Student: The target is a general stress protein from Bacteroidota, possibly one domain of it: MFHIMKTSEDLQAALDASQEKPIVIFKHSATCPFSAAAQIEVAHAKHDLDVYGIVLQYTPDLKMEIAEKLDVEHQSPQAITVYKGKAVNHYWRGDIQERTLKNEVKELTEA

The starting binder is a nanobody: QVQLQESGGGLVQPGGSLRLSCAASGTSYSLNAMGWYRQAPGKERELVASIRLYRPIKYAESVEGRFTISRDNVKNTLYLQMNSLKPEDTAMYYCRDFITESWGQGTQVTVSS

A model of the two together, with the target as the first chain:
């Protein structure tokens, strides 16, 4: 499932949802080739994962809030796996892959 | 792509100790779900120990109390401390990253007198 975040309330809802199961925060640029490749991977991953996305050009203040609240240095594009309100991991550029994101969520919640 | 390289294997007498290392490179992320496997000649590859975030560390029954898995996140390196080694521990040892499903090439451990 995919959710667009625009406000601090949207981010808080994502962090609240992470208490029940891992979620993915996805930060991307509308014009960067690395963001385009990452968007394809995330577009496939959202069929099995809960993804909360921002477009960096439209939400610059939210970019900073995410980095501060999760204690994760901002990168672009970036996917952050979040569980129980904490960043578990973060991925940059070519490391943003459907299989990697799905496997990490699986490893956090199974066996 | 993550690249995994094991080291620290060798020939050791029964009762001896070895420390295996698995260095990970080629990634920007932390390796939060990893394990050690081993394969003796003519046998299937078996899980020896695994470490996962938010989960208890798991060991094969045959190594519990003798082997210790650990991880150094700064060096992005997985370790296996093997104490009180027995001839039955002779095998090729492999590390695995469960997130990318990647394997290292293995390091040989031989325990014989």
């Amino acid at each position: 499932m995919f959710h667009i975040m625009k406000t601090s309330e949207d981010l808080q809802a994502a962090l609240d949802a992470s208490q029940e199961k891992p979620i993915v925060i996805f930060k991307h640029s509308a014009t960067c080739p690395f963001s385009a490749a990452a968007q394809i991977e995330v577009a496939h991953a959202k069929h099995d994962l809960d993804v909360y996305g921002i477009v960096l050009q439209y939400t610059p203040d939210l970019k900073m809030e995410i980095a501060e609240k999760l204690d994760v240095e901002h990168q672009s594009p970036q996917a952050i796996t979040v569980y129980k309100g904490k960043a578990v991991n973060h991925y940059w550029r070519g490391d943003i892959q459907e299989r990697t994101l799905k496997n990490e969520v699986k490893e956090l919640t199974e066996a | 792509q993550v690249q995994l390289q094991e080291s620290g294997g060798g020939l050791v007498q029964p009762g001896g100790s070895l420390r295996l290392s698995c260095a990970a490179s080629g990634t920007s992320y932390s390796l939060n779900a990893m394990g050690w496997y081993r394969q003796a000649p003519g046998k299937e590859r078996e899980l020896v120990a695994s470490i996962r975030l938010y989960r208890p560390i798991k060991y094969a029954e045959s190594v519990e109390g003798r082997f210790t898995i650990s991880r150094d996140n700064v060096k992005n390196t997985l370790y296996l401390q093997m104490n009180s080694l027995k001839p039955e521990d002779t095998a090729m040892y492999y590390c695995r990253d469960f997130i990318t499903e990647s394997w290292g090439q293995g390091t040989q451990v031989t325990v014989s007198s």

How does it sit?

Tutor: Its CDR1 loop lies along the target's V88–Y91 strand and reaches D95. CDR2 and CDR3 meet the helical stretch from R99 to E110, where binder R52 pairs with target E107 and binder E101 with target R99. Numbering is sequential along each chain. All structures and binding effects here are computed, not measured.

Student: What happens with S to I at position 28?

Tutor: Predicted affinity holds level. Binder S28's hydrogen bonds to target D95 disappear, but binder Q1 picks up a backbone bond there, perhaps compensating. The baseline stays.

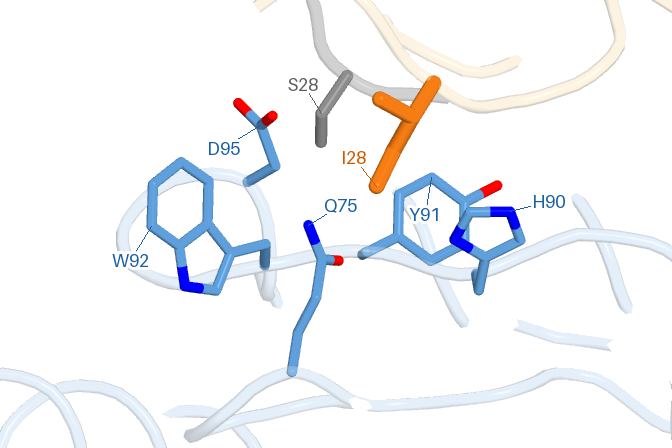
S to I at position 28 near target Y91 and D95, with the old side chain gray, the new orange and target residues blue. Throughout, dashed lines are the polar contacts of just the one model drawn; the text follows the consensus of the predictions, so the two can differ.

Student: And L to W at position 53?

Tutor: That is expected to be a weaker binder. Leucine rests against target V88, while the tryptophan design has no reliable placement, possibly because the ring is too bulky.

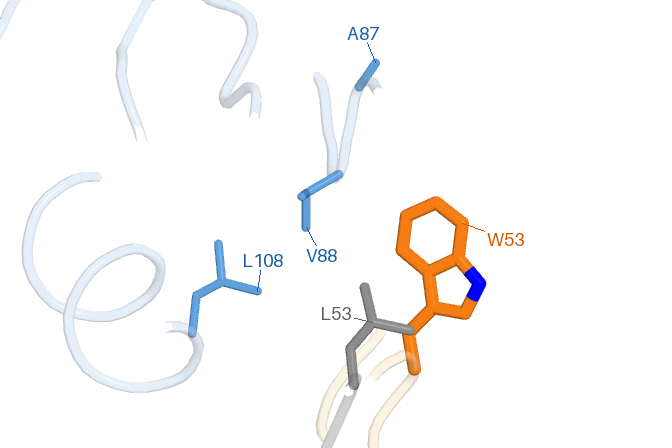
L to W at position 53, beside target V88 and L108.

Student: E to Q at position 101?

Tutor: Predicted affinity is about the same. Glutamine gives up the salt bridge and only grazes target R99 and N103, so that charge pair seems dispensable.

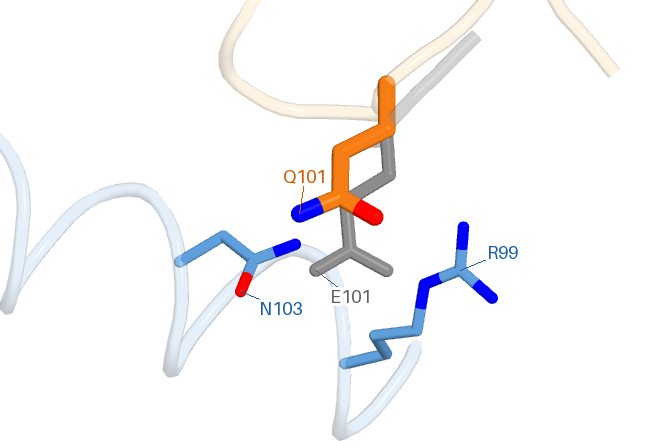
E to Q at position 101, with target R99 and N103.

Student: What about Y to L at position 29?

Tutor: Expected binding hardly moves. Tyrosine lies against target Y91 and D95; leucine instead settles along A87 to H90, with a backbone hydrogen bond to N89. The baseline keeps tyrosine.

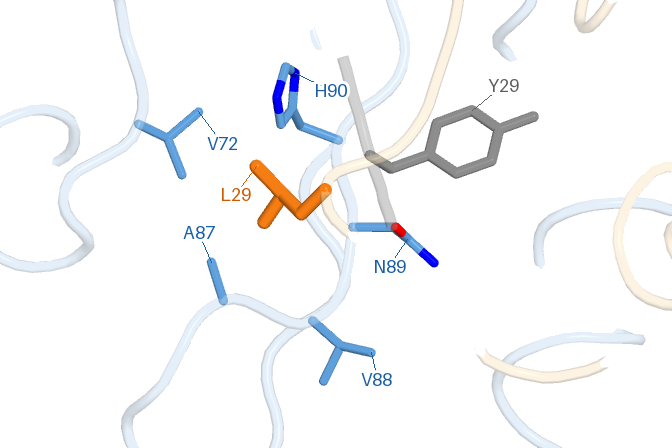
Y to L at position 29 near target A87 to H90, with the old binder overlaid on the new pose.

Student: F to M at position 98, with T to D at position 100?

Tutor: Predicted affinity falls sharply. Binder F98 touches target E107 and binder T100's backbone bonds to target R99, but the altered design's position is uncertain. Either change could be responsible.

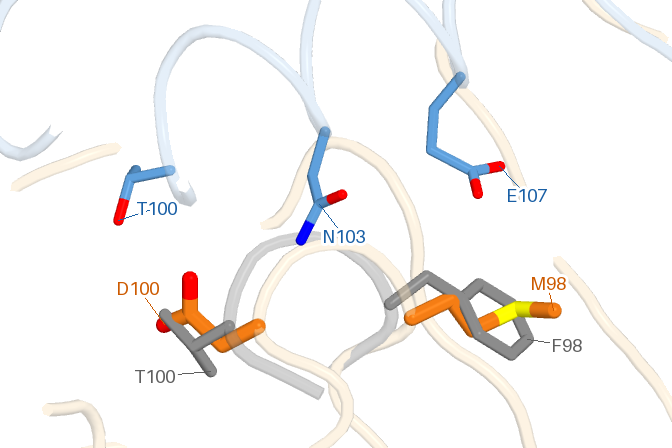
F to M at position 98 and T to D at position 100, overlaid on the earlier pose near target N103 and E107.

Student: R to Q at position 52, plus I to H at position 99?

Tutor: Expect a much weaker binder, with no dependable pose. The changes remove both the charge facing target E107 and an isoleucine nestled against target T100, N103, E104 and E107, so their effects are entangled.

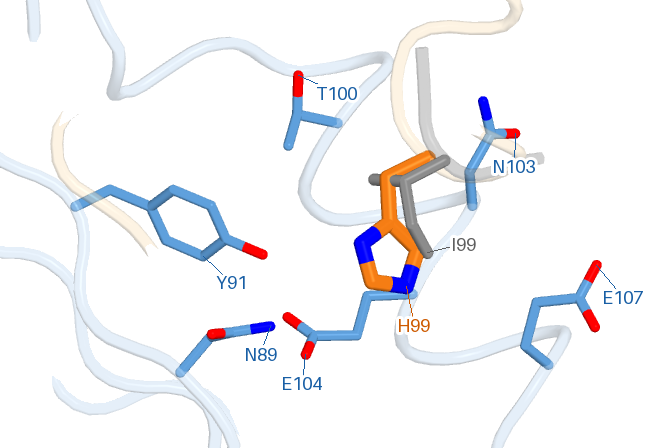
I to H at position 99, among target T100, N103, E104 and E107.

Student: S to T at position 30?

Tutor: Predicted affinity is essentially unchanged. Threonine preserves the backbone hydrogen bond to target N89, and its extra methyl seems tolerated. Serine stays.

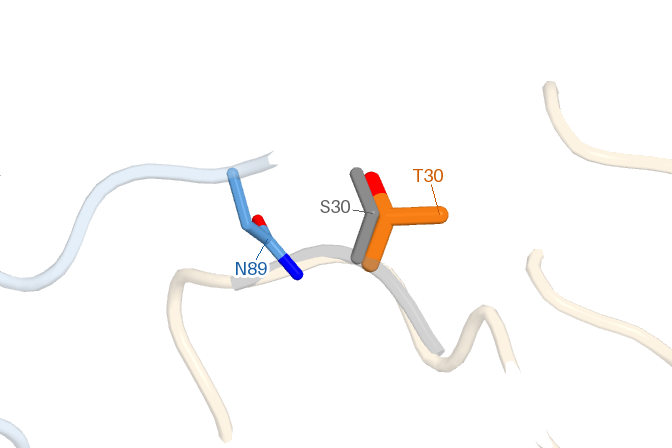
S to T at position 30, beside target N89.

Student: How does A to P at position 33 fare?

Tutor: Predicted affinity falls steeply. Alanine sits against target E107, whereas the proline design finds no clear pose. Proline may distort the backbone here.

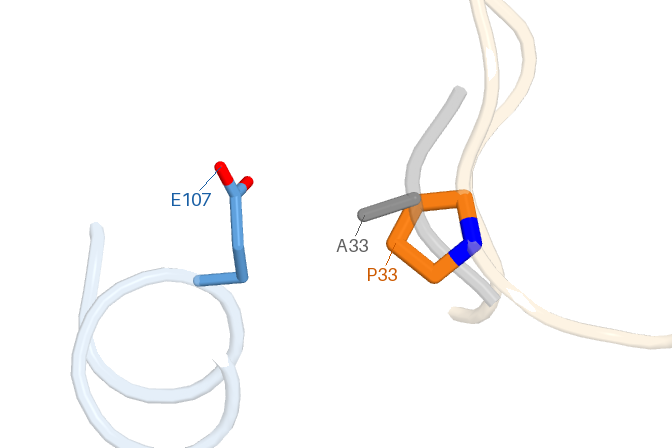
A to P at position 33, next to target E107.

Student: Y to I at position 29?

Tutor: This should be a far weaker binder, by prediction. No trustworthy arrangement replaces tyrosine's contacts with target Y91 and D95. Since leucine is tolerated, isoleucine's branching near the backbone may be the problem.

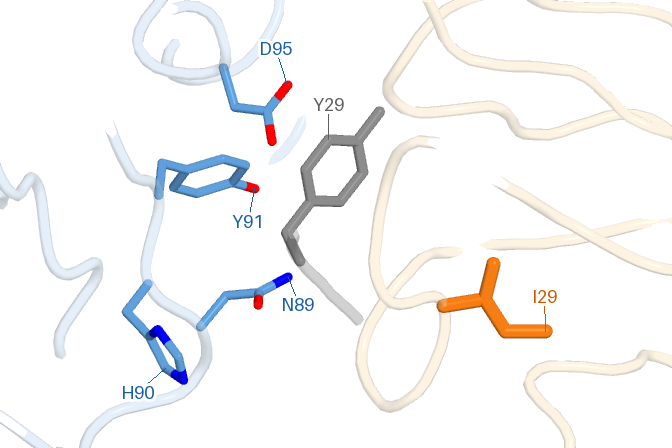
Y to I at position 29, overlaid on the earlier pose near target Y91 and D95.

Student: R to L at position 52?

Tutor: Predicted affinity falls a long way. Leucine cannot form arginine's salt bridge with target E107, and the docking becomes uncertain, suggesting that arginine is an anchor.

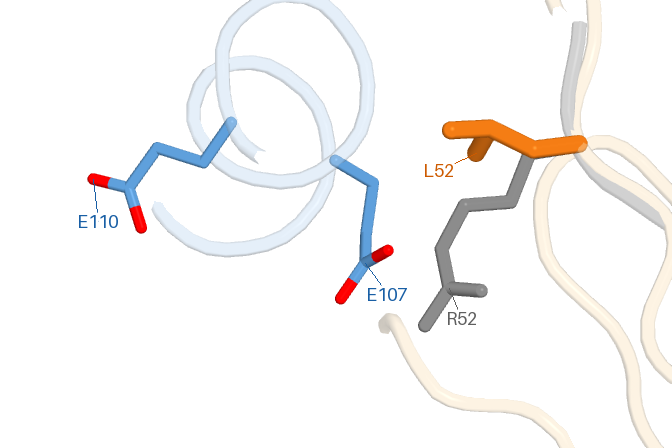
R to L at position 52, overlaid on the earlier pose by target E107 and E110.

Student: G to D at position 26, with Y to F at position 54?

Tutor: Predicted affinity rises, and this becomes the baseline. Binder position 26 makes no lasting contact either way. Without its hydroxyl, the ring at 54 keeps target L108 and trades Y83 for A111, plausibly suiting those nonpolar neighbors. Binder R55 also gains a salt bridge to target E107. Neither change can take sole credit.

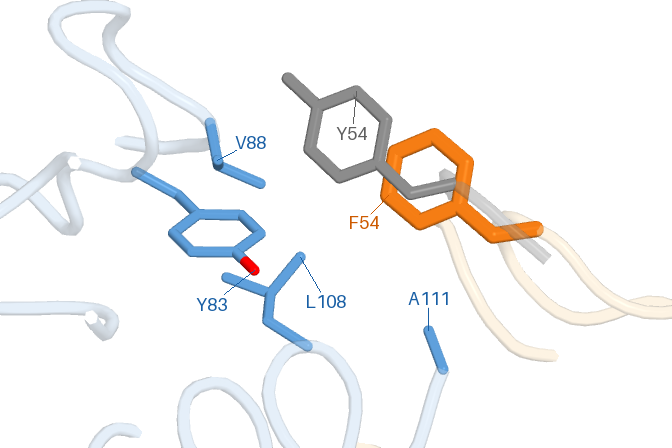
Y to F at position 54, with target Y83, L108 and A111.

Student: Y to T at position 29 and R to K at position 52?

Tutor: The result is expected to be a much weaker binder. Threonine loses target Y91 and D95, and binder S30's bond to target N89 goes too. Lysine still pairs with target E107 but lacks arginine's packing. Either change may contribute.

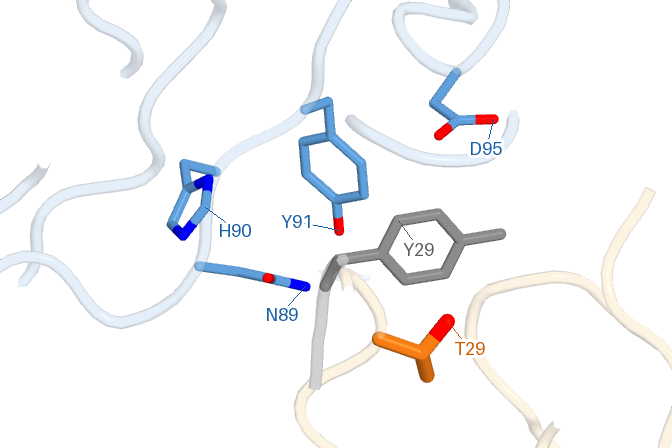
Y to T at position 29, near target Y91 and D95.

Student: Y to A at position 29, with F to Y at position 98?

Tutor: Predicted affinity falls heavily, leaving no credible pose. Alanine removes the ring that meets target Y91 and D95, while binder F98 only brushes target N103 in this baseline. That points toward position 29 without isolating it.

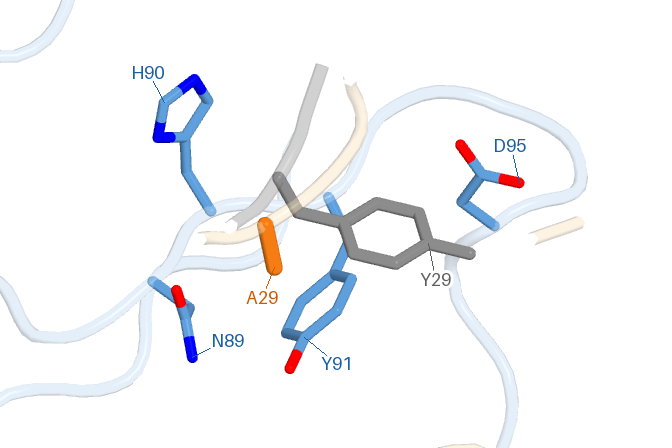
Y to A at position 29, facing target Y91 and D95.

Student: Y to L at position 29, plus S to L at position 30?

Tutor: A far weaker binder is predicted, and its placement is unresolved. Leucine at 29 alone is tolerated in the starting design, so bulk at 30, where the backbone bonds to target N89, is the likelier culprit.

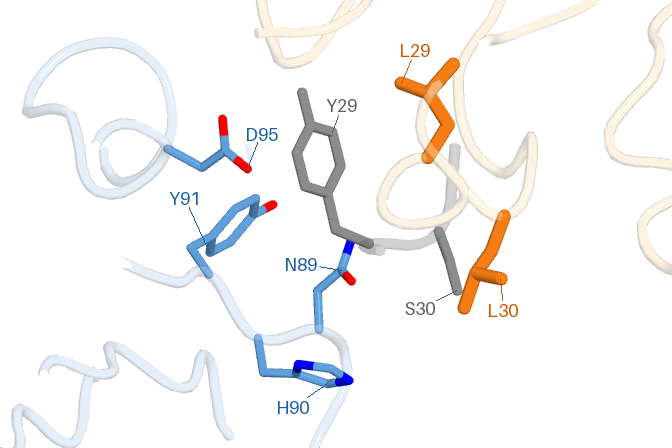
Y to L at position 29 and S to L at position 30, overlaid on the earlier pose along target N89 to Y91.

Student: S to D at position 30 and E to K at position 101?

Tutor: Predicted affinity falls greatly, without a settled pose. Aspartate adds charge near target N89, and lysine turns the salt bridge with target R99 into a possible repulsion. Both could hurt.

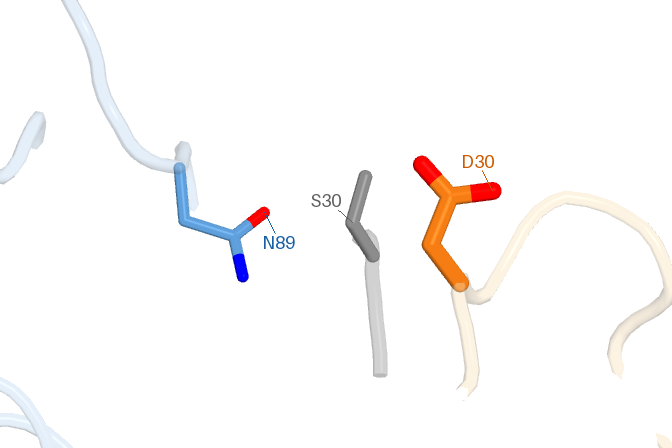
S to D at position 30, overlaid on the earlier pose beside target N89.

Student: A to S at position 33?

Tutor: This is expected to be a stronger binder, and it is carried forward. Alanine merely touches target E107, whereas serine hydrogen-bonds to it. A small hydroxyl seems well matched to that carboxylate.

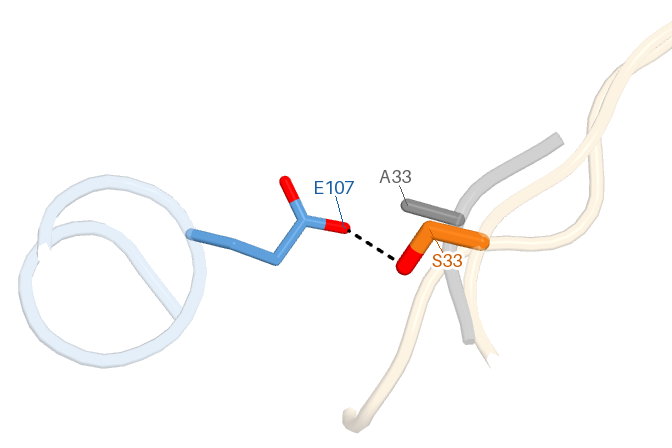
A to S at position 33, with target E107.

Student: T to V at position 100?

Tutor: Predicted affinity rises, so valine joins the baseline. Both side chains only skim the target's own T100, which binder I99 stops touching. The contacts don't explain the gain.

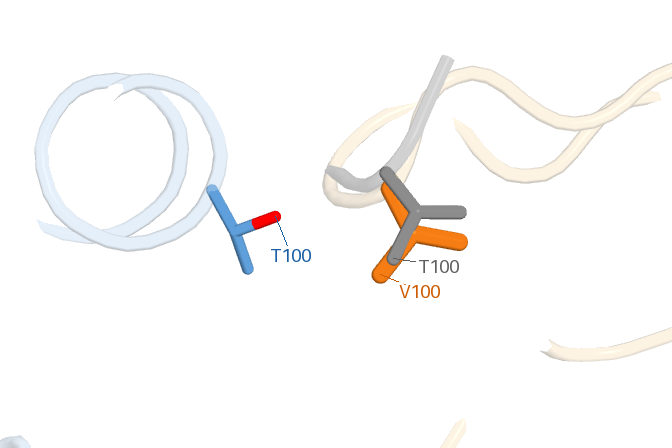
T to V at binder position 100, near target T100.

Student: S to D at position 30 by itself?

Tutor: Predicted affinity falls markedly. Serine's backbone bond to target N89 gives way to an uncertain pose. Aspartate alone suffices for the loss, suggesting that this spot needs something small and uncharged.

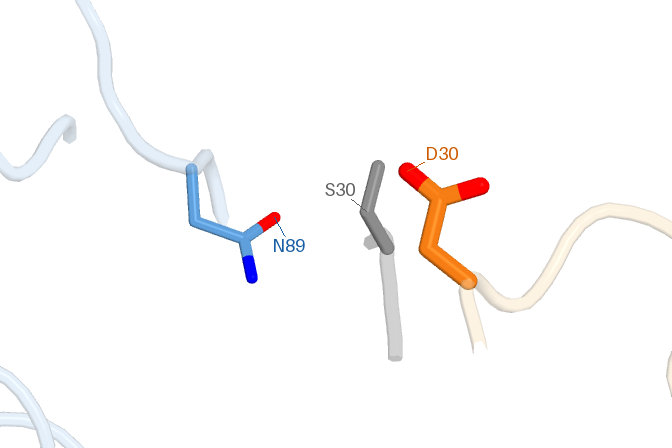
S to D at position 30, laid onto the earlier pose at target N89.

Student: F to V at position 54?

Tutor: Expected binding stays about even. Valine keeps target L108 and adds A111. Binder L53 gains contacts with target E107 and L108, while binder R55 loses its bonds to E107. A ring seems optional, but the baseline retains phenylalanine.

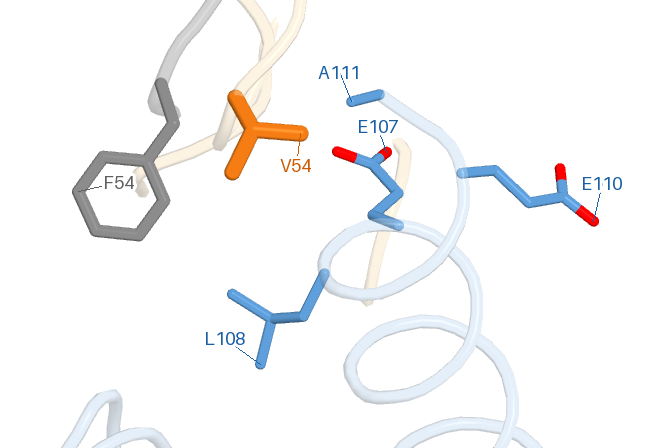
F to V at position 54, beside target L108 and A111.

Student: Which design is best overall?

Tutor: The one carrying D26, S33, F54 and V100. It is expected to be a much stronger binder than the start, with a confidently modelled interface: QVQLQESGGGLVQPGGSLRLSCAASDTSYSLNSMGWYRQAPGKERELVASIRLFRPIKYAESVEGRFTISRDNVKNTLYLQMNSLKPEDTAMYYCRDFIVESWGQGTQVTVSS

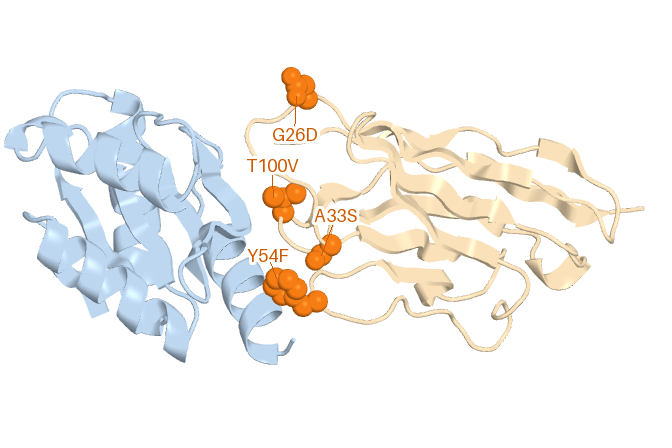
The final complex, with the target pale blue, the binder pale orange and the changed side chains as orange spheres.

Student: So what does this target want from a binder?

Tutor: The predictions favor surrounding target E107 with arginine at binder position 52 and serine at 33, supported by R55 and by I99 lying along the helix. Target L108 suits a nonpolar side chain at binder 54. Along the target's strand, they favor serine or threonine at binder 30, bonding to N89 through the backbone, and tyrosine at 29 against Y91 and D95, with leucine an alternative. Valine is preferred at binder 100, while binder E101's salt bridge to target R99 appears optional. They disfavor isoleucine at 29, aspartate and probably leucine at 30, proline at 33, leucine at 52 and tryptophan at 53.